A nanobody against a DUF6659 family protein from Nitrosopumilus

The target, a DUF6659 family protein from Nitrosopumilus sp.: MTVLHSSNLNRLEEECNTILENDKIKFVGVINSLGNLIAGGFRKGIVQVVTDEVQKMMYMQLKLDLNMRKEYDELFGSVNYVVSNRKNADKISIPIGTYMILVITETNFDHELTIKKITSTFKPILDNYT

The starting nanobody (VHH), which is the first parent sequence: QVQLQESGGGLVQAGGSLTLSCAVSGLTSDNYVMGWFRQAPGKEREFVAAIRWAVGSAYYTDSVKGRFTISRDNAKNTVFLQMNSLKPEDTAVYYCAARRSGYGYYYGSVEDVDYWGQGTQVTVSS

This is the structural model for those sequences.
């Protein structure tokens, strides 16, 4: 039931590739409720420094963090995004329905316009799935 | 090491259907994108369809959307290409392909494929 139709998957892959044209963005990916990457990934030429298993665990960890934050939705509203700022990279988690968009950038990235673009681009595509 | 073996090619009339299979062995994880490319006589090898092994999400080139369906069966370690409404311009050698997942998908780039099958001929008569 969470499997996207082919035309929508083409759109997700194409939009991820467009976002990766910004050379400050190292990764953009669509991650489903099970923590699997369904579209996107690292920019070509970036060396993946962790094993595939560790990378999957990182996706699941970020999904869990978003889910745990829902505890306070009645008080503060739903989460729009979470930014993890680290010495060597920023990670941006954007919940859209049961999906998460993960973006990895250079550290101290100016993220607001990019988040707005991602939300406006991916939400219409992903809202067609329940 | 990953090995890919295609089957199911042959001669078919225009408007007909054909199913290609690719037996896959040696995957070290589920972090692969599997796919099909094709090469018509005198042309460059071109992308047809891809599927992310772990989740089954698929992507297609424009000329086959709505006619071709890529799928996989994890239990049988097999990738399929269902080709319907075949046209003479679909005539080509079809190659099964695999590459590591975790990177953005770059359309039509044969340089990004890590493993190729031997190819199977599909001929669509008018």

The site spans a helical face of the target, bearing Leu9, Asn10, Glu13 and Asn17, a stretch from Asn36 to Gln48, and helical Asp52. The nanobody's CDR2 lies by Leu9 and Ile38, CDR3 runs along the backbone at Phe42, and CDR1 reaches Asp52. Numbering is sequential along each chain, with no antibody scheme. All structures and effects on binding described here are computed predictions, not measurements.

We begin with R100Y in CDR3, where the arginine forms a salt bridge with target Asp52. The variant ranks lower and has no reliable pose. Tyrosine cannot supply the positive charge, so losing the ion pair is the likely cost.

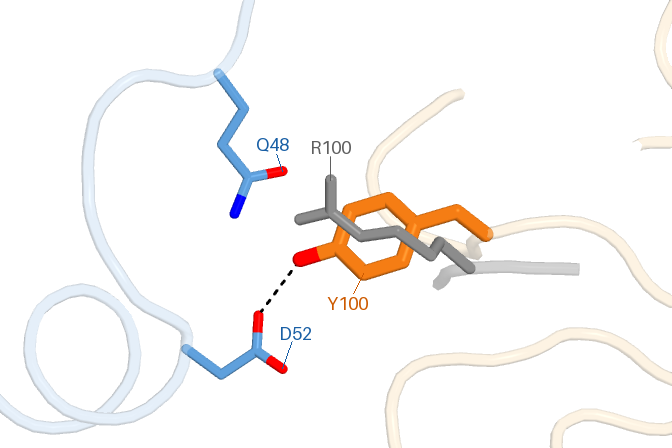
R100Y near target Gln48 and Asp52, with the old side chain gray, the new one orange and target residues blue. In every panel, a dashed line is a polar contact in that particular model; the text goes by what most predictions agree on, which may be fewer bonds.

The next step is Y59F/Y103I/Y106F/Y107H. Nanobody Tyr59 rests on target Asn10 and Glu13, and Tyr103 lies on target Phe42 while hydrogen bonding to the backbone of Ile46 and Gln48. Tyr106 leans on target Lys44, and Tyr107 grazes target Asn10 and Asn17. This ranks lower, with an uncertain placement. Isoleucine cannot make the side-chain hydrogen bonds of Tyr103, but any of the mutations could be responsible.

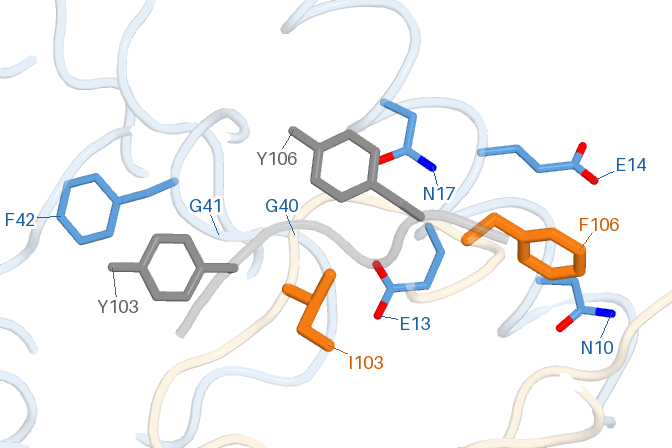
Y103I and Y106F, with target residues including Glu13, Asn17 and Phe42.

S57F/R100F/G104R/Y106G alters nanobody Ser57, which touches target Leu9, and Gly104, which pairs backbone to backbone with target Phe42, along with the Arg100 and Tyr106 contacts. It ranks far lower, and no convincing complex emerges. The salt bridge is removed again, and arginine may crowd the close approach that glycine allows, though these effects cannot be separated.

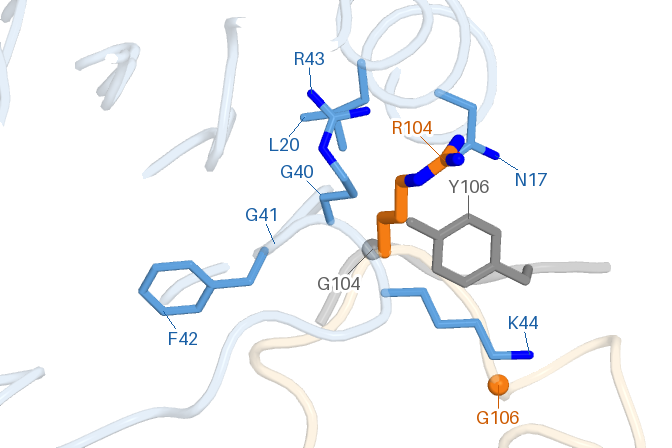
G104R and Y106G, with target Asn17 and Gly40 through Lys44.

In S57M/Y59R/G102Y/Y106H, the outgoing Ser57, Tyr59 and Tyr106 touch target Leu9, Asn10 with Glu13, and Lys44, respectively, while Gly102 makes a backbone hydrogen bond to target Phe42. The combination ranks higher and becomes the parent sequence. Met57 reaches target Leu4 and Ile38, Arg59 forms a salt bridge with target Glu13, and His106 hydrogen bonds to target Asn17. Tyr102 keeps the backbone bond and lays its ring against target Phe42 and Gln48, while nanobody Arg100 gains a hydrogen bond to that glutamine. Fuller packing and new polar partners are both plausible contributors, but this step cannot apportion the credit.

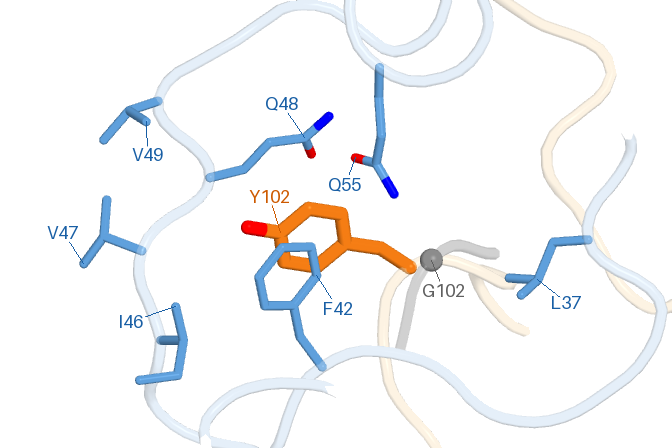
G102Y among target residues including Phe42, Gln48 and Gln55.

M57Y replaces the CDR2 methionine that sits against target Leu4 and Ile38. The ranking is about the same, so methionine stays. Tyrosine covers target Leu9 and Ile38 instead, suggesting that this greasy patch accepts either a flexible chain or a ring.

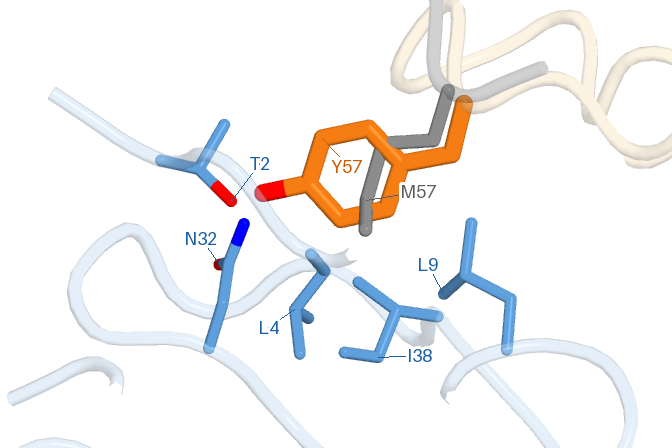
M57Y beside target Leu4, Leu9 and Ile38.

Nanobody Arg59 lies across target Leu9 and pairs with Glu13, and R59K exchanges it for lysine. The result ranks lower. Lysine contacts only target Asn10, and framework Tyr60 loses its backbone hydrogen bond to target Ser6. Positive charge alone seems insufficient here, perhaps because lysine lacks arginine's broad, flat end.

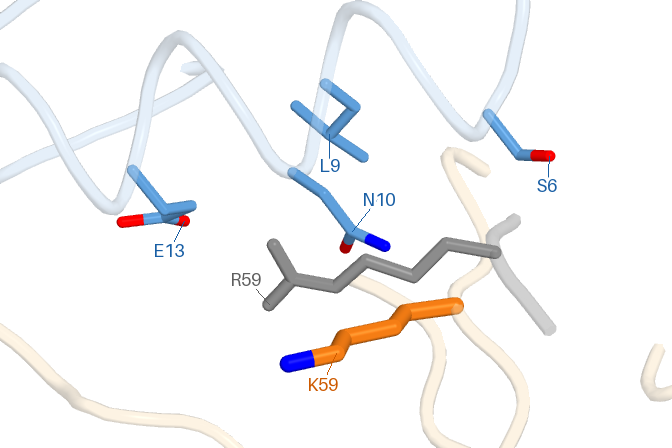
R59K with target Ser6, Leu9, Asn10 and Glu13.

Over in CDR1, N31Y changes an asparagine that hydrogen bonds to target Asp52. The variant ranks level with the parent sequence and is not kept. Its ring spreads over target Asp52, Glu53 and Lys56, and that extra surface may offset the lost bond.

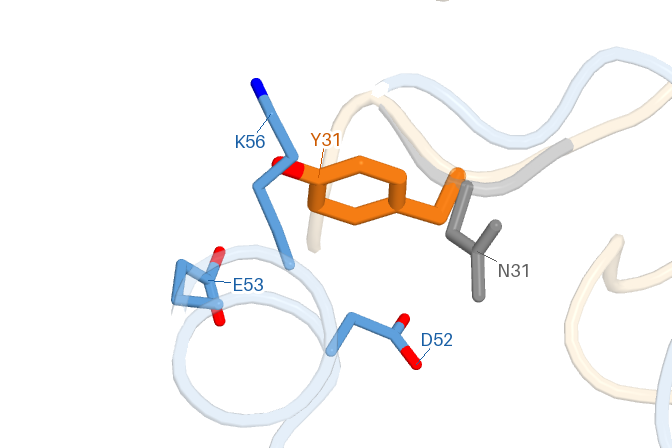
N31Y beside target Asp52, Glu53 and Lys56.

R52W mutates a CDR2 arginine that forms a salt bridge with target Glu13, hydrogen bonds to the backbone of Ile38 and lies against Ile38 and Ala39. This step ranks far lower, without a dependable pose. Arginine can serve a carboxylate and a backbone carbonyl at once, which a rigid, neutral indole probably cannot do.

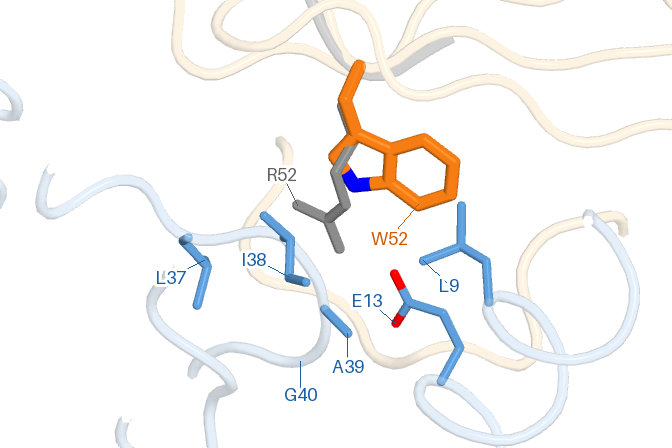
R52W laid onto the earlier design's pose, near target Glu13, Ile38 and Ala39.

Next comes N31S/Y103V/Y107W/D112W. Nanobody Asn31 bonds to target Asp52, Tyr103 lies along target Phe42 to Lys44 and bonds to the Ile46 backbone, Tyr107 touches target Asn10, and Asp112 pairs with target Lys44. The variant ranks far lower, and its position is unresolved. Losing the long reach of Tyr103 or the charge of Asp112 could matter, but neither is tested alone.

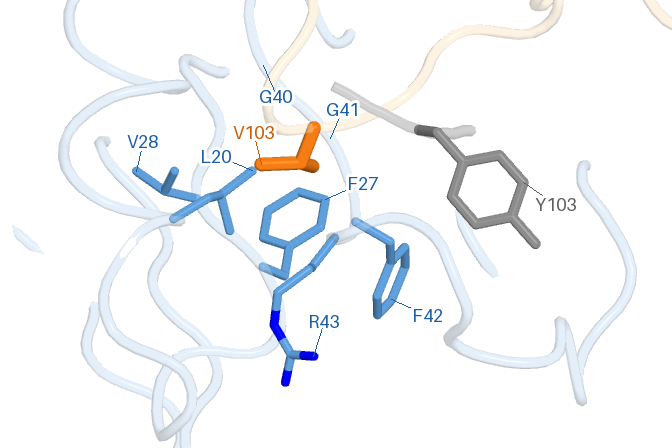
Y103V laid onto the earlier design's pose, with target residues including Val28, Phe42 and Arg43.

With H106Q, the CDR3 histidine that touches and hydrogen bonds to target Asn17 becomes glutamine. The ranking hardly moves, and histidine is retained. Glutamine only brushes Asn17, so the histidine's bond probably contributes little.

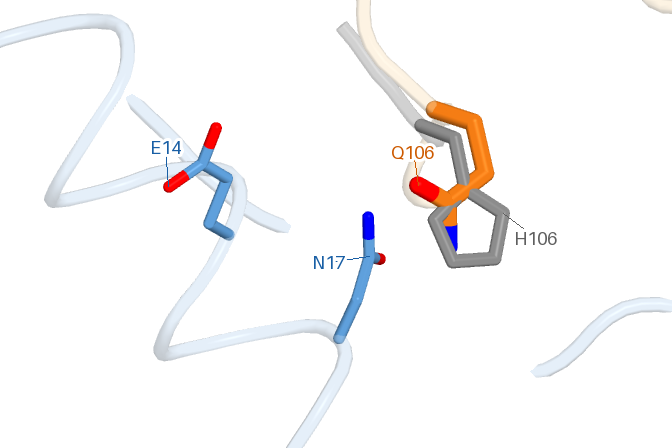
H106Q near target Glu14 and Asn17.

N31K/Y102K/Y103L/D112N replaces the nanobody's neighboring tyrosines on target Phe42, together with the residues that engage target Asp52 and Lys44. It ranks far lower, and the model cannot place it with confidence. Stripping both rings from the loop may be costly, although the other mutations cloud that reading.

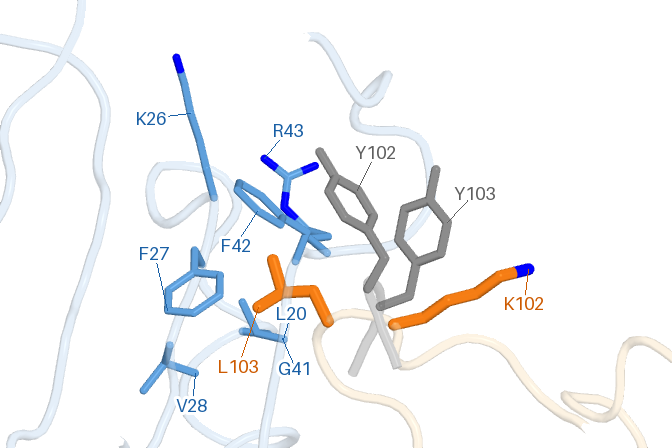
Y103L and Y102K laid onto the earlier design's pose, with target residues including Phe27, Phe42 and Arg43.

R59W returns to the nanobody arginine on target Leu9 and Glu13. This variant ranks about the same, leaving the parent sequence unchanged. Tryptophan settles on target Asn10 with no salt bridge, and nanobody Tyr60 exchanges its hydrogen bond to target Ser6 for simple contact. The ion pair therefore looks dispensable. A broad, flat group may be what arginine and tryptophan share and lysine lacks, though the contacts alone do not explain the difference.

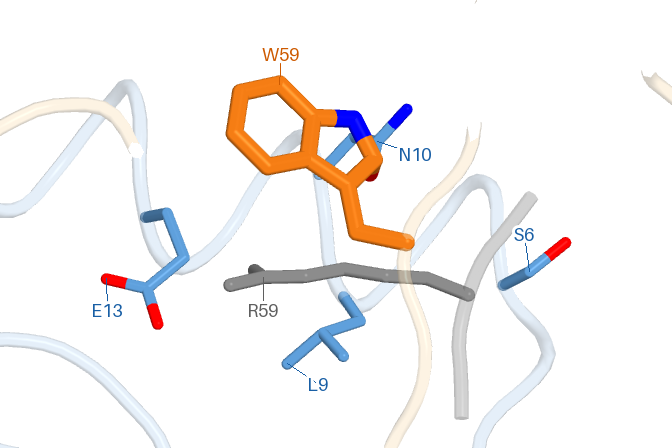
R59W with target Ser6, Leu9, Asn10 and Glu13.

Y107N shortens a CDR3 side chain that rests on target Asn10. The variant ranks higher and takes over as the parent sequence. Asn107 hydrogen bonds to target Glu14, and the backbone of nanobody Tyr60 regains a bond to Asn10 that it had at the start. A small amide appears to suit this polar helix face better than a bulky ring.

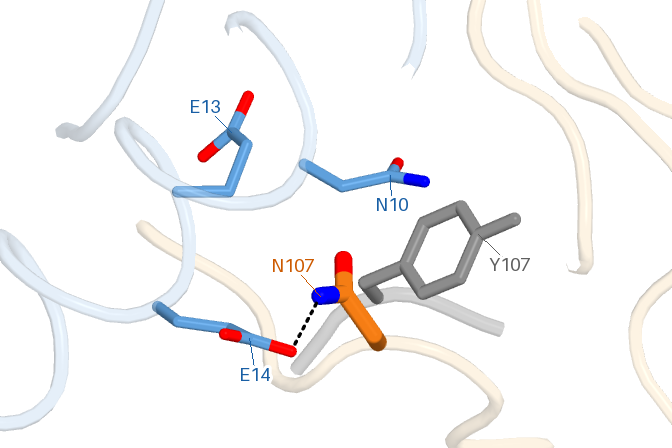
Y107N near target Asn10, Glu13 and Glu14.

V55Y/R59N/Y102N/D112L ranges across the interface. Nanobody Val55 sits on target Asn36 and Ile38, and Arg59, still against target Leu9 and Glu13, now hydrogen bonds to Asn10. Tyr102 contacts target Phe42, Gln48 and Gln55, and Asp112 pairs with target Lys44. The set ranks far lower and yields no trustworthy pose. Crowding at position 55 and lost contacts elsewhere are possible causes, with none singled out.

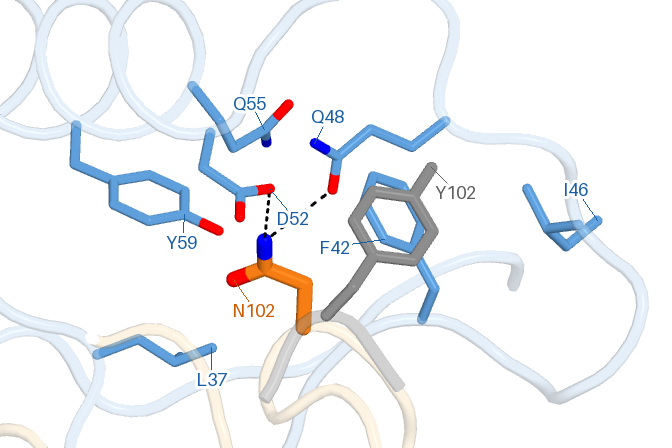
Y102N among target residues including Phe42, Gln48, Asp52 and Gln55.

Y102G restores the original glycine in place of the ring on target Phe42, Gln48 and Gln55. The reversion ranks lower. The backbone bond to Phe42 survives, but the side-chain packing goes, as does the bond from nanobody Arg100 to target Gln48. This isolates one of the earlier combined mutations and suggests that a side chain here helps, through its own contacts or by steadying the loop.

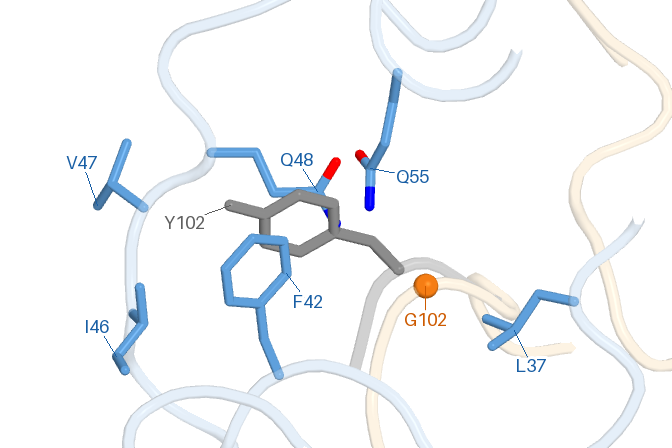
Y102G with target residues including Phe42, Gln48 and Gln55.

Nanobody Tyr105 touches target Glu13 and bonds through its backbone to target Asn17, and Y105W enlarges its ring. The ranking is essentially unchanged, so tyrosine remains. Tryptophan keeps the backbone bond and gives up the Glu13 contact, which implies that the main chain does the useful work.

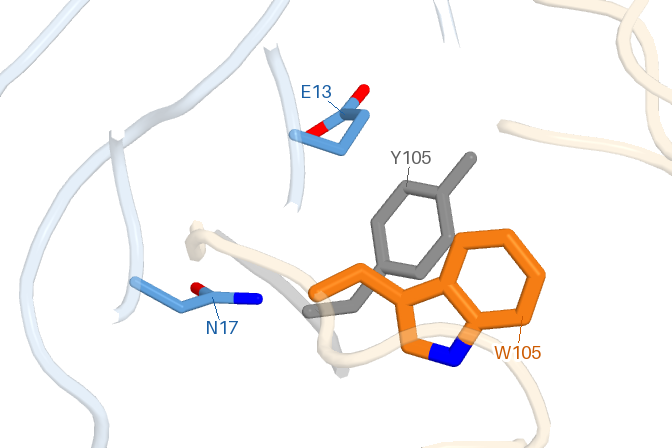
Y105W beside target Glu13 and Asn17.

S29R replaces a CDR1 serine that hydrogen bonds to target Asp52. It ranks higher and is adopted as the parent sequence. Yet Arg29 makes no persistent contact with the target, and nanobody Tyr103 loses its contact with target Arg43. The contacts do not account for the gain, and long-range attraction to the acidic residues around Asp52 is only a guess.

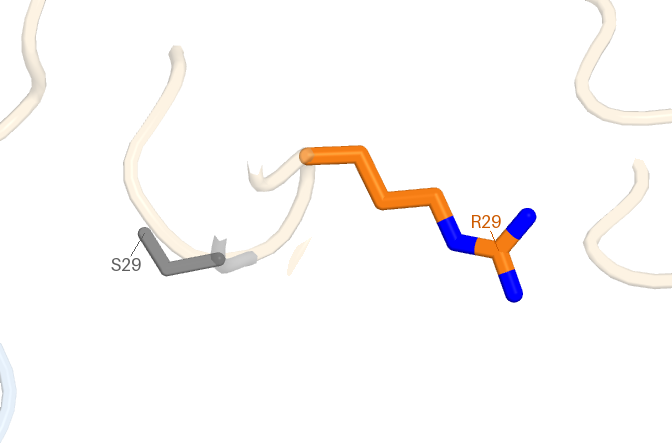
S29R, with the old binder laid onto the new pose and no target residue close enough to draw.

Y102S puts a small hydroxyl-bearing residue in place of the ring against target Phe42, Gln48 and Gln55. The two sequences rank about equally, and tyrosine is kept. Serine preserves the backbone bond and hydrogen bonds to target Gln48 and Asp52, while nanobody Tyr103 regains its bond to the Gln48 backbone. Polar bonds can apparently stand in for ring packing, whereas glycine's missing side chain offers neither.

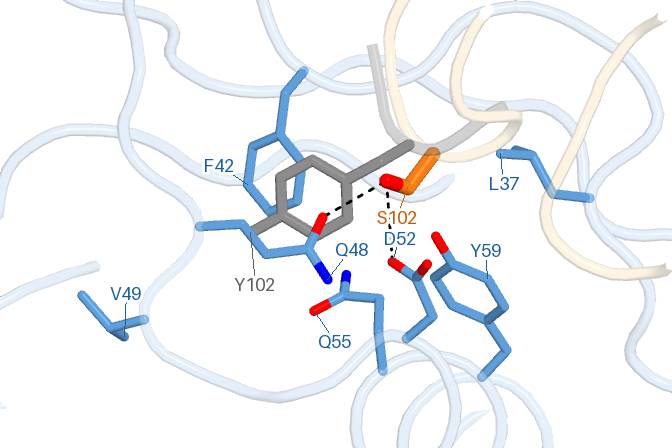
Y102S among target residues including Phe42, Gln48 and Asp52.

The best design carries S29R/S57M/Y59R/G102Y/Y106H/Y107N, ranks far higher than the start and has a confidently predicted interface. Its sequence is: QVQLQESGGGLVQAGGSLTLSCAVSGLTRDNYVMGWFRQAPGKEREFVAAIRWAVGMARYTDSVKGRFTISRDNAKNTVFLQMNSLKPEDTAVYYCAARRSYYGYHNGSVEDVDYWGQGTQVTVSS

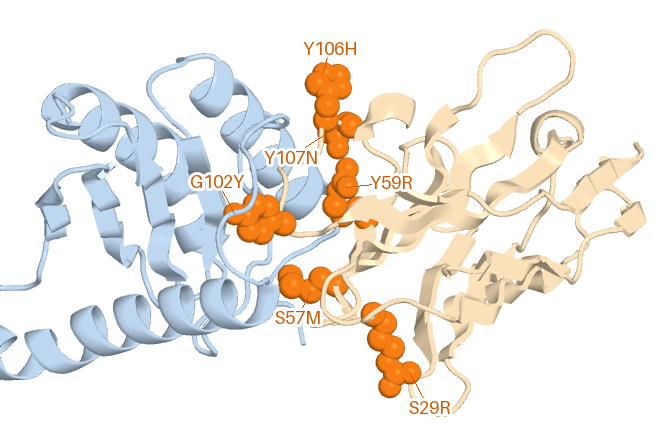
The whole final complex, with the target pale blue, the nanobody pale orange and side chains that differ from the start as orange spheres.

For this target, the predictions favor arginines at nanobody positions 52 and 100, the first meeting target Glu13 and the backbone of Ile38 and Gly40, the second meeting target Asp52 and Gln48. Between them, CDR3 holds target Phe42 through the backbone at positions 102 and 104, with Tyr103 alongside. Position 102 does best with a side chain that engages target Gln48, either tyrosine or serine. Gly104 and Tyr103 are sensible to keep, though they were changed only in combinations.

Around that core, the predictions favor nonpolar cover for target Leu9 and Ile38, from Val55 and a methionine or tyrosine at 57. They also prefer a broad side chain at 59 and a small hydrogen-bond donor at 107 facing target Glu14. Arginine at 29 is favored for reasons that remain unclear, while positions 31, 105 and 106 tolerate the single substitutions tried. What they argue against is an aromatic residue replacing Arg52 or Arg100, lysine at 59, glycine at 102, and changing Tyr103 together with several other contact residues.